The target is a DUF433 domain-containing protein from Chloroflexota.

Target sequence: MPRVEIGQHLVIDPEICHGQMTFRGTRIPVDTVLTFLAKGYSLDQLLRSWPELTRPAVQEAITLAARTLQAQLPTPAQGPTATITEIAA

Starting minibinder sequence: GKLTVEEAAEKAIEIYKRYREAKKKGTMSYSEFASEVLSVLNRSNPKLVEPARILLDQYERGEERGFSPYSEEDMEDMFRGIVNMFREEEEQ

Here is the predicted structure of the unmutated complex.
């Protein structure tokens, strides 16, 4: 499976973290960062924990997640068949 | 004696390296690995346990889905991140 770049800051590399989506130039999974945020850790704590993370990169990951969730909702123009996988491509 | 958070993270990395080899031979379960890591971290600073559990749960989910295991470098980066999160508390 080849390395895939997504947006400006995100990558999927099969040799890094099980092929999870990670932040470009790092080994830090997007899932990890979003999970920490959901548990109440601040972005400032995460940037201190992993200095290679950047605020724009985390903002891009949050934006992608929000767009992914919206794509799961039916609309009159799209219908109910839109899926999360269409965004990852 | 009492472990610093950095010493505890070094031990956690050593346990992970041992687990990777033992897993190839079928001599150590993921549950045994996770228990050893959490025990070491808890003895150093109980605040390390929650973030470590987050990482360990994500590792387990990857294994359950047939993903390749994290490399040693992947795990080292993650555990050092947890240590960085709490180093300021030890200096105070």
């Amino acid at each position: 499976m080849p390395r895939v770049e997504i947006g400006q800051h995100l990558v999927i590399d099969p040799e890094i973290c099980h092929g999870q989506m990670t932040f470009r130039g790092t080994r830090i999974p997007v899932d990890t960062v979003l999970t920490f945020l959901a548990k109440g850790y601040s972005l400032d704590q995460l940037l201190r924990s992993w200095p290679e993370l950047t605020r724009p990169a985390v903002q891009e990951a949050i934006t992608l997640a929000a767009r992914t969730l919206q794509a799961q909702l039916p609309t009159p123009a799209q219908g109910p068949t839109a899926t999360i996988t269409e965004i990852a491509a | 004696g009492k472990l610093t958070v950095e010493e505890a993270a070094e031990k956690a990395i050593e346990i992970y390296k041992r687990y990777r080899e033992a897993k190839k031979k079928g001599t150590m379960s993921y549950s045994e690995f996770a228990s050893e890591v959490l025990s070491v971290l808890n003895r150093s600073n109980p605040k390390l346990v929650e973030p470590a559990r987050i990482l360990l749960d994500q590792y387990e989910r990857g294994e359950e889905r047939g993903f390749s295991p994290y490399s040693e470098e992947d795990m080292e980066d993650m555990f050092r991140g947890i240590v960085n999160m709490f180093r300021e508390e030890e200096e105070q």

All structures and binding outcomes described here are computational predictions, not experimental measurements.

The first substitution, L55I, changes a leucine in binder helix 3 that packs against target F36. The variant should bind more tightly than the starting design, and it becomes the incumbent, the best design so far. I55 keeps the F36 contact, while binder R80 gains a salt bridge with target E52. Branching closer to the backbone may subtly adjust how the helices sit.

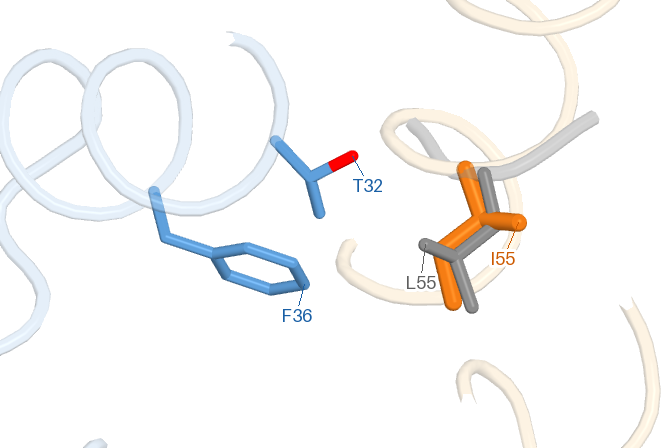
L55I is shown with target T32 and F36, with the old side chain in gray, the new one in orange and target residues in blue. Throughout, dashed lines are the polar contacts of just the one model drawn; a bond that most other predictions lack is treated as absent in the text.

N84L replaces an asparagine in binder helix 4 that rests on target S49 and hydrogen-bonds to its backbone. Computationally, the variant binds unfavorably compared with the incumbent. Leucine packs against target S49 and P51 but has no polar group for the hydrogen bond, a likely cost. The binder also loses its I55 contact and R80 salt bridge.

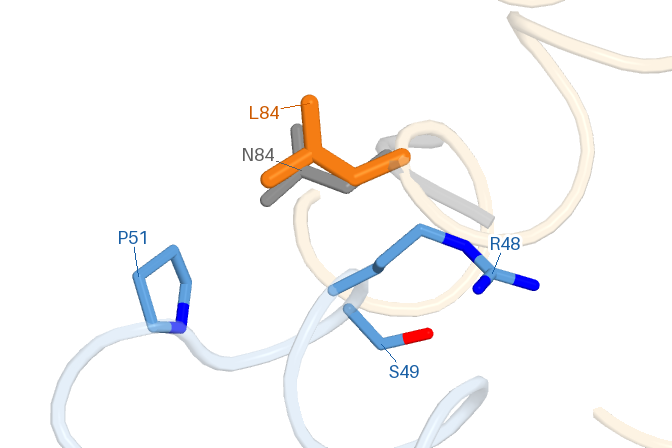
N84L is shown with target R48, S49 and P51.

R80Y removes the helix 4 arginine that pairs with target E52. Our calculations indicate that it disfavors complex formation. Tyrosine finds no lasting partner, and binder D74 loses its hydrogen bond to the backbone of target C17. A long, positive side chain may suit these acidic surroundings better than a neutral ring.

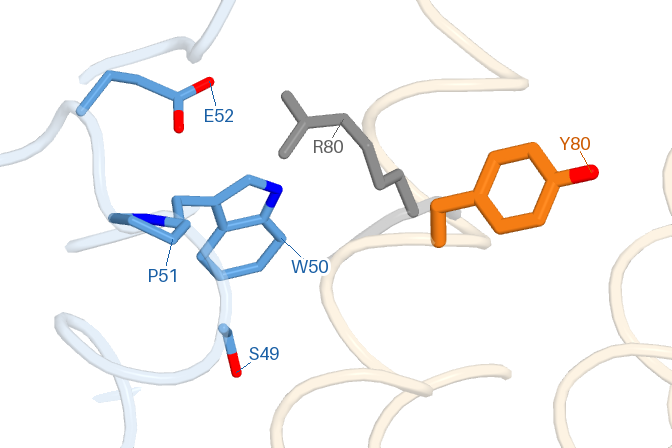
R80Y is shown with target S49, W50, P51 and E52.

N84Y again replaces the asparagine bonded to the backbone of target S49. Binding is predicted to be impaired. The tyrosine only grazes target R48 and S49. As with leucine, the hydrogen bond disappears, which suggests that this position needs a short polar group more than added surface.

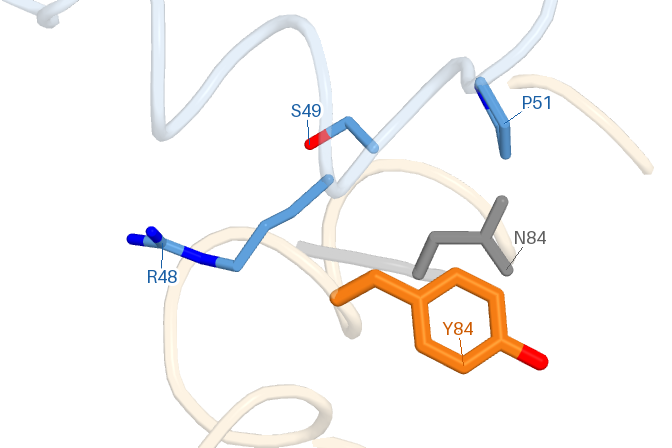
N84Y is shown with target R48, S49 and P51.

I82W enlarges a helix 4 residue that has no consistent contact with the target. This variant should bind much less tightly than the incumbent. The tryptophan scarcely reaches target W50, although binder E88 and E89 pick up contacts with target R48 and Q45. These changes do not explain the drop, but the large ring may disturb the binder's own packing.

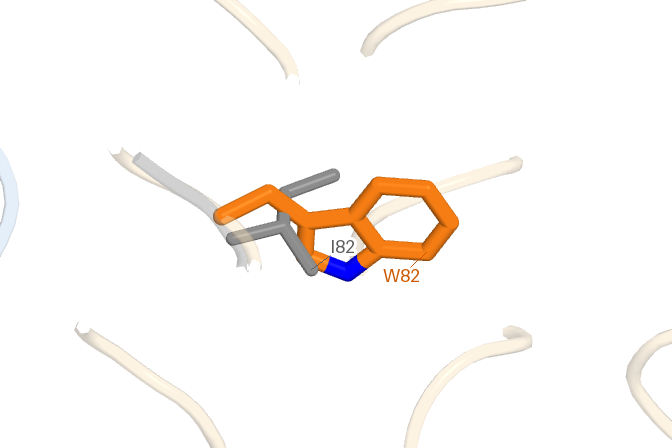
I82W is shown in close-up, with no target residue near enough to be drawn.

P69A alters the binder loop between helices 3 and 4, where the proline brushes target H18. In the calculations, the variant compares unfavorably with the incumbent. Alanine touches H18 just as lightly, so contacts offer no explanation. Proline restricts backbone motion and may hold the loop in a useful shape.

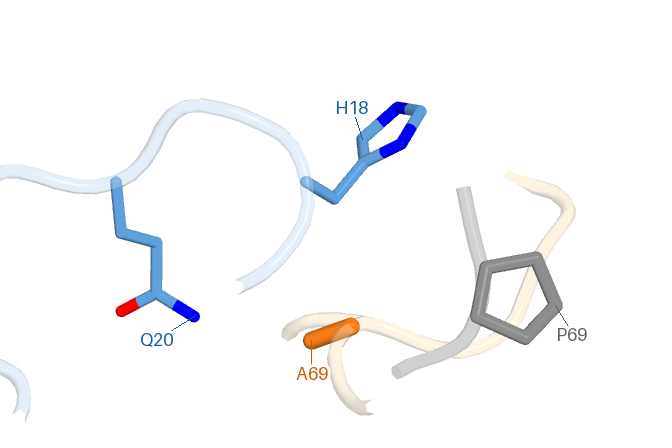
P69A is shown with target H18 and Q20.

M85Y replaces a helix 4 methionine that packs against target Y41 and S49. Our calculations indicate that it disfavors association. Tyrosine hydrogen-bonds to target Q45 and lies against R48 and S49, but leaves Y41, while binder N84 loses its bond to the S49 backbone. A rigid ring probably fits here less easily than flexible methionine.

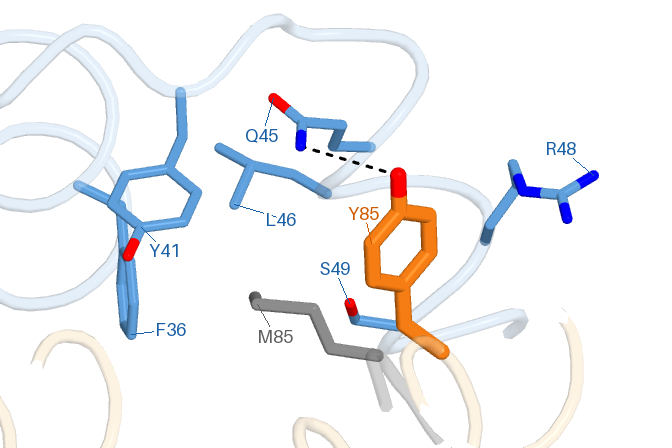
M85Y is shown with target F36, Y41, Q45, L46, R48 and S49.

Q58N shortens a helix 3 glutamine that hydrogen-bonds to target Q20 and T32 and packs against D31. Predicted binding is improved, and L55I/Q58N becomes the incumbent. Asparagine keeps the bond to Q20 and trades the one to T32 for one to D31. The shorter amide may meet these polar partners with less freedom of motion to give up. The gain comes even though binder I55 loses contact with target F36.

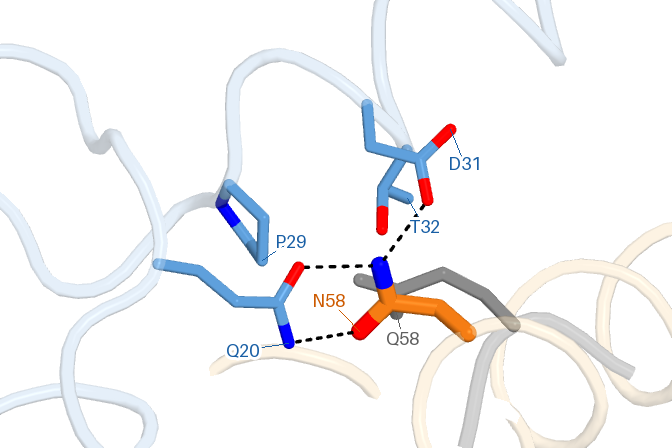
Q58N is shown with target Q20, P29, D31 and T32.

M85F changes the methionine that now touches target Y41, Q45 and S49. The variant should bind less tightly than the incumbent. Phenylalanine keeps all three partners, so no missing contact accounts for the result. As with tyrosine, the ring's shape and stiffness are plausible causes.

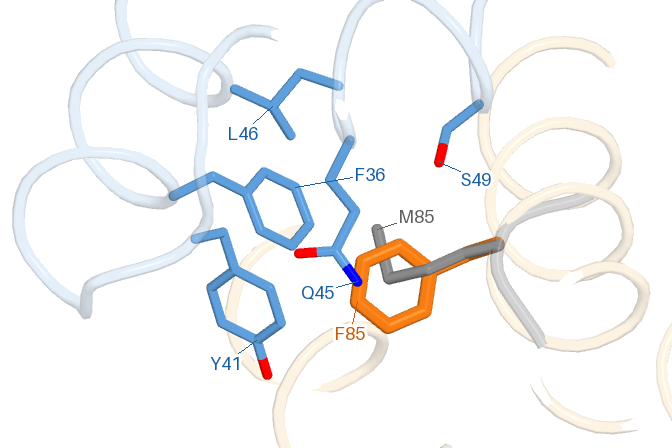
M85F is shown with target F36, Y41, Q45, L46 and S49.

R61E reverses the charge of a helix 3 arginine that forms a salt bridge with target D31. Computationally, the variant binds less favorably than the incumbent. Glutamate puts a negative charge beside D31, and binder N58 and Y70 both lose hydrogen bonds to target Q20. Repulsion probably unsettles this polar cluster.

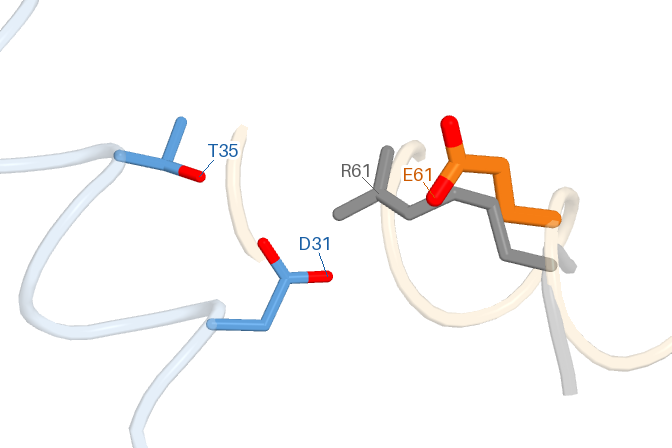
R61E is shown with target D31 and T35.

M85K puts a charge in place of the methionine lying against target Y41, Q45 and S49. Our calculations indicate that it strongly disfavors complex formation. Lysine leaves Y41 and only skims the other two. Flexibility alone is evidently insufficient, and the site seems to need a nonpolar side chain as well.

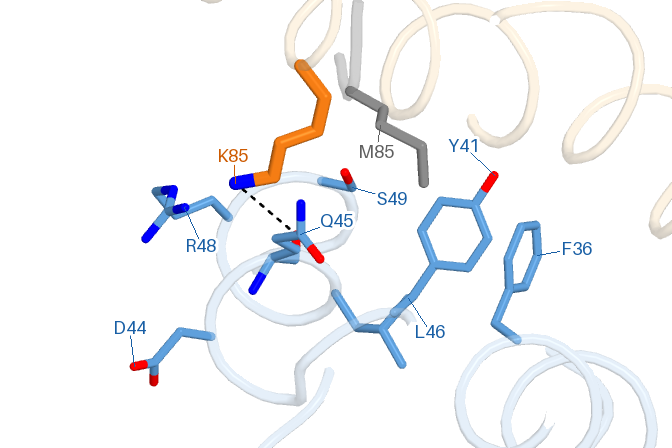
M85K is shown with target F36, Y41, D44, Q45, L46, R48 and S49.

P51I replaces the binder's helix 3 proline, which packs against target F36. Binding is predicted to be severely impaired. Isoleucine touches both F36 and Y41 of the target, but binder E50 loses its hydrogen bond to Y41, and binder M85 loses contact with target Q45. Proline's compact ring or its backbone constraint may be what lets the helix settle here.

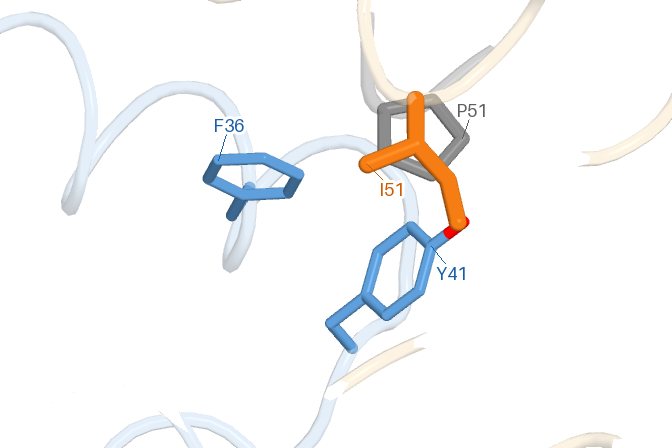
Binder P51I is shown with target F36 and Y41.

R80Y is tried on the current incumbent, in which the arginine only brushes target S49. The variant should bind less tightly. Once more, tyrosine has no stable target contact. Because there is no salt bridge to lose this time, that bridge cannot fully explain the preference for arginine. Its overall charge or its tendency to form helices may contribute.

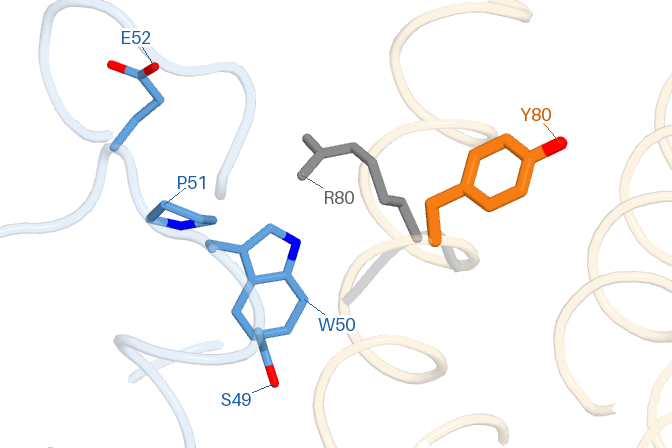
R80Y is shown beside target S49, W50, P51 and E52.

M78H replaces a helix 4 methionine that packs against target I28 and P29. Computationally, the variant binds comparably to the incumbent, which is retained. Histidine preserves both contacts and adds a hydrogen bond to the backbone of target R27. That bond may just offset the cost of taking a polar ring out of water.

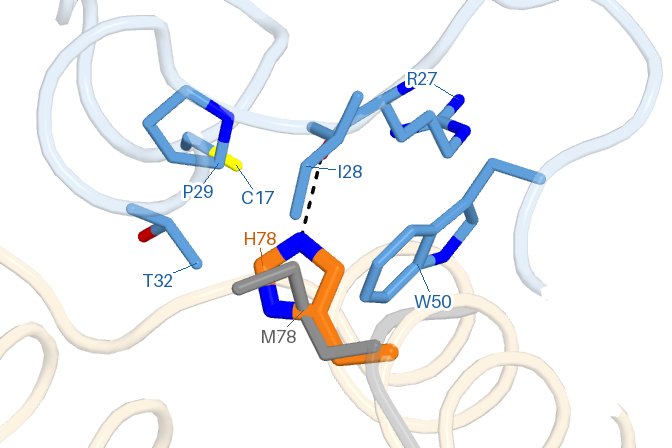
M78H is shown with target C17, R27, I28, P29, T32 and W50.

G81A adds a methyl group where helix 4 lightly touches target S49 and W50. Our calculations indicate that it strongly disfavors association. Alanine packs against both and makes a backbone hydrogen bond to S49. However, binder E73 and D77 lose contact with target R27, and D77 loses its backbone bond to W50. Even a methyl group appears to wedge the helix away from its other partners.

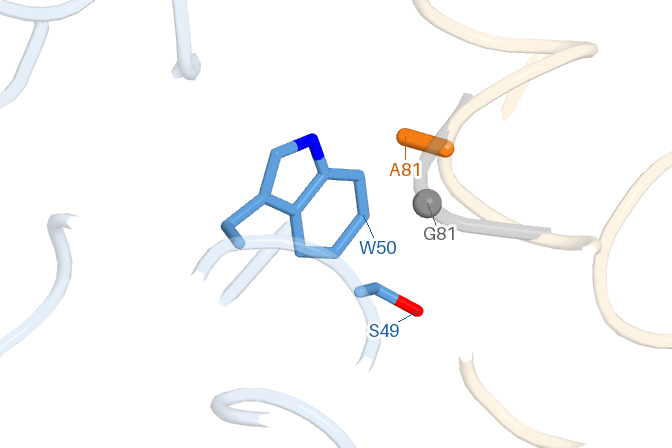
G81A is shown with target S49 and W50.

P51Y puts an aromatic ring in place of the binder proline resting on target F36. Predicted binding is impaired. Tyrosine reaches both F36 and Y41 of the target, while binder M85 again loses contact with target Q45. The penalty is smaller than with isoleucine despite the larger side chain, so proline's geometry probably matters more than size alone.

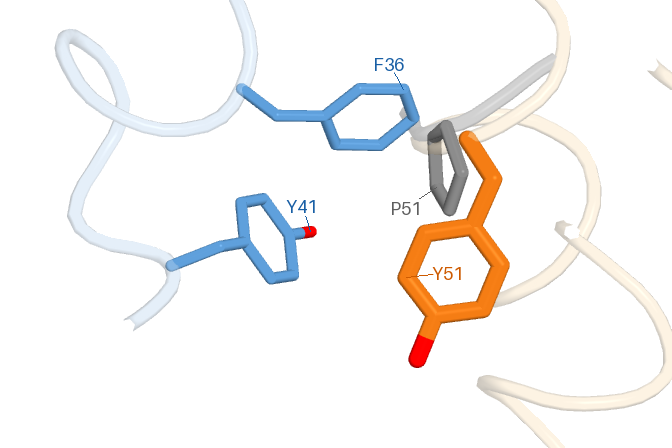
Binder P51Y is shown with target F36 and Y41.

D77F replaces a helix 4 aspartate that packs against target R27, hydrogen-bonds through its backbone to W50 and sits near the like charge of E52. The variant should bind more tightly, and L55I/Q58N/D77F becomes the incumbent. Phenylalanine retains the backbone bond and packs against target T26, R27, I28, W50 and E52. It probably helps both by removing repulsion and by covering more surface. In the binder loop, P69 gains a backbone hydrogen bond with target H18, while Y70 loses contacts with H18 and Q20.

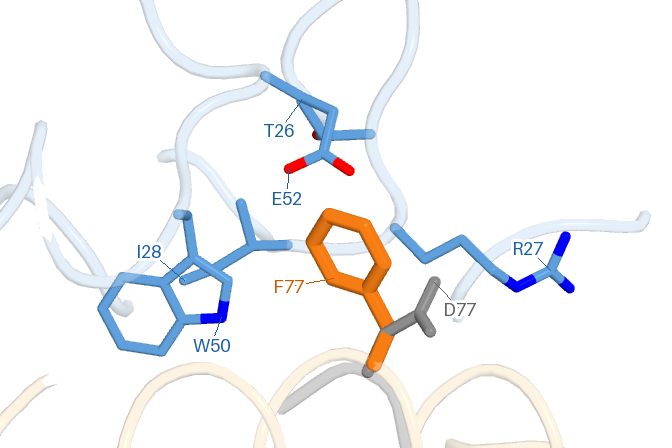
D77F is shown with target T26, R27, I28, W50 and E52.

M85F is tried on this new background, where the methionine packs against target Y41 and S49. Computationally, the variant binds unfavorably compared with the incumbent. Phenylalanine keeps both contacts, but binder M78 comes away from target I28 and P29. The ring may shift helix 4, consistent with the earlier aromatic substitutions here.

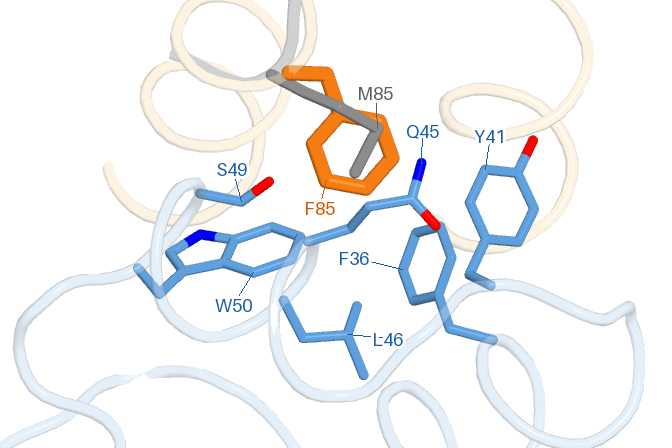
M85F is shown with target F36, Y41, Q45, L46, S49 and W50.

The best design overall is L55I/Q58N/D77F. Its interface is modelled with confidence, and it is predicted to bind far better than the starting design.

Final sequence: GKLTVEEAAEKAIEIYKRYREAKKKGTMSYSEFASEVLSVLNRSNPKLVEPARIILDNYERGEERGFSPYSEEDMEFMFRGIVNMFREEEEQ

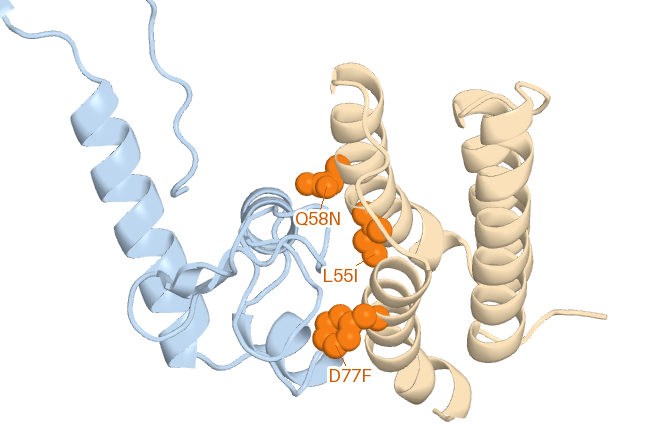
The final complex is shown with the target in pale blue, the binder in pale orange and the side chains that differ from the start as orange spheres.

Against this target, the predictions favor a binder whose helix 3 covers target F36 and Y41, using proline at position 51 with support from E50 and I54. They prefer isoleucine to leucine at 55, although it makes no steady target contact in the final model. Near target Q20 and D31, they favor a short amide at 58 and arginine over glutamate at 61. The binder loop lies along target C17 and H18, with proline preferred at 69, and binder D74 links target C17 and R27.

Along helix 4, the predictions favor phenylalanine at 77 against the patch around target R27 and W50, and either methionine or histidine at 78 against target I28 and P29. Position 81 does better as glycine, 84 as an asparagine that bonds to the target S49 backbone, and 85 as flexible, nonpolar methionine against target Y41.

The calculations argue against acidic residues beside target D31 or E52, added bulk at binder positions 51, 81 and 82, tyrosine at 80, loss of the amide at 84, and rings or lysine at 85. Extra contacts at one position appear to help only when the rest of the binder can stay well seated.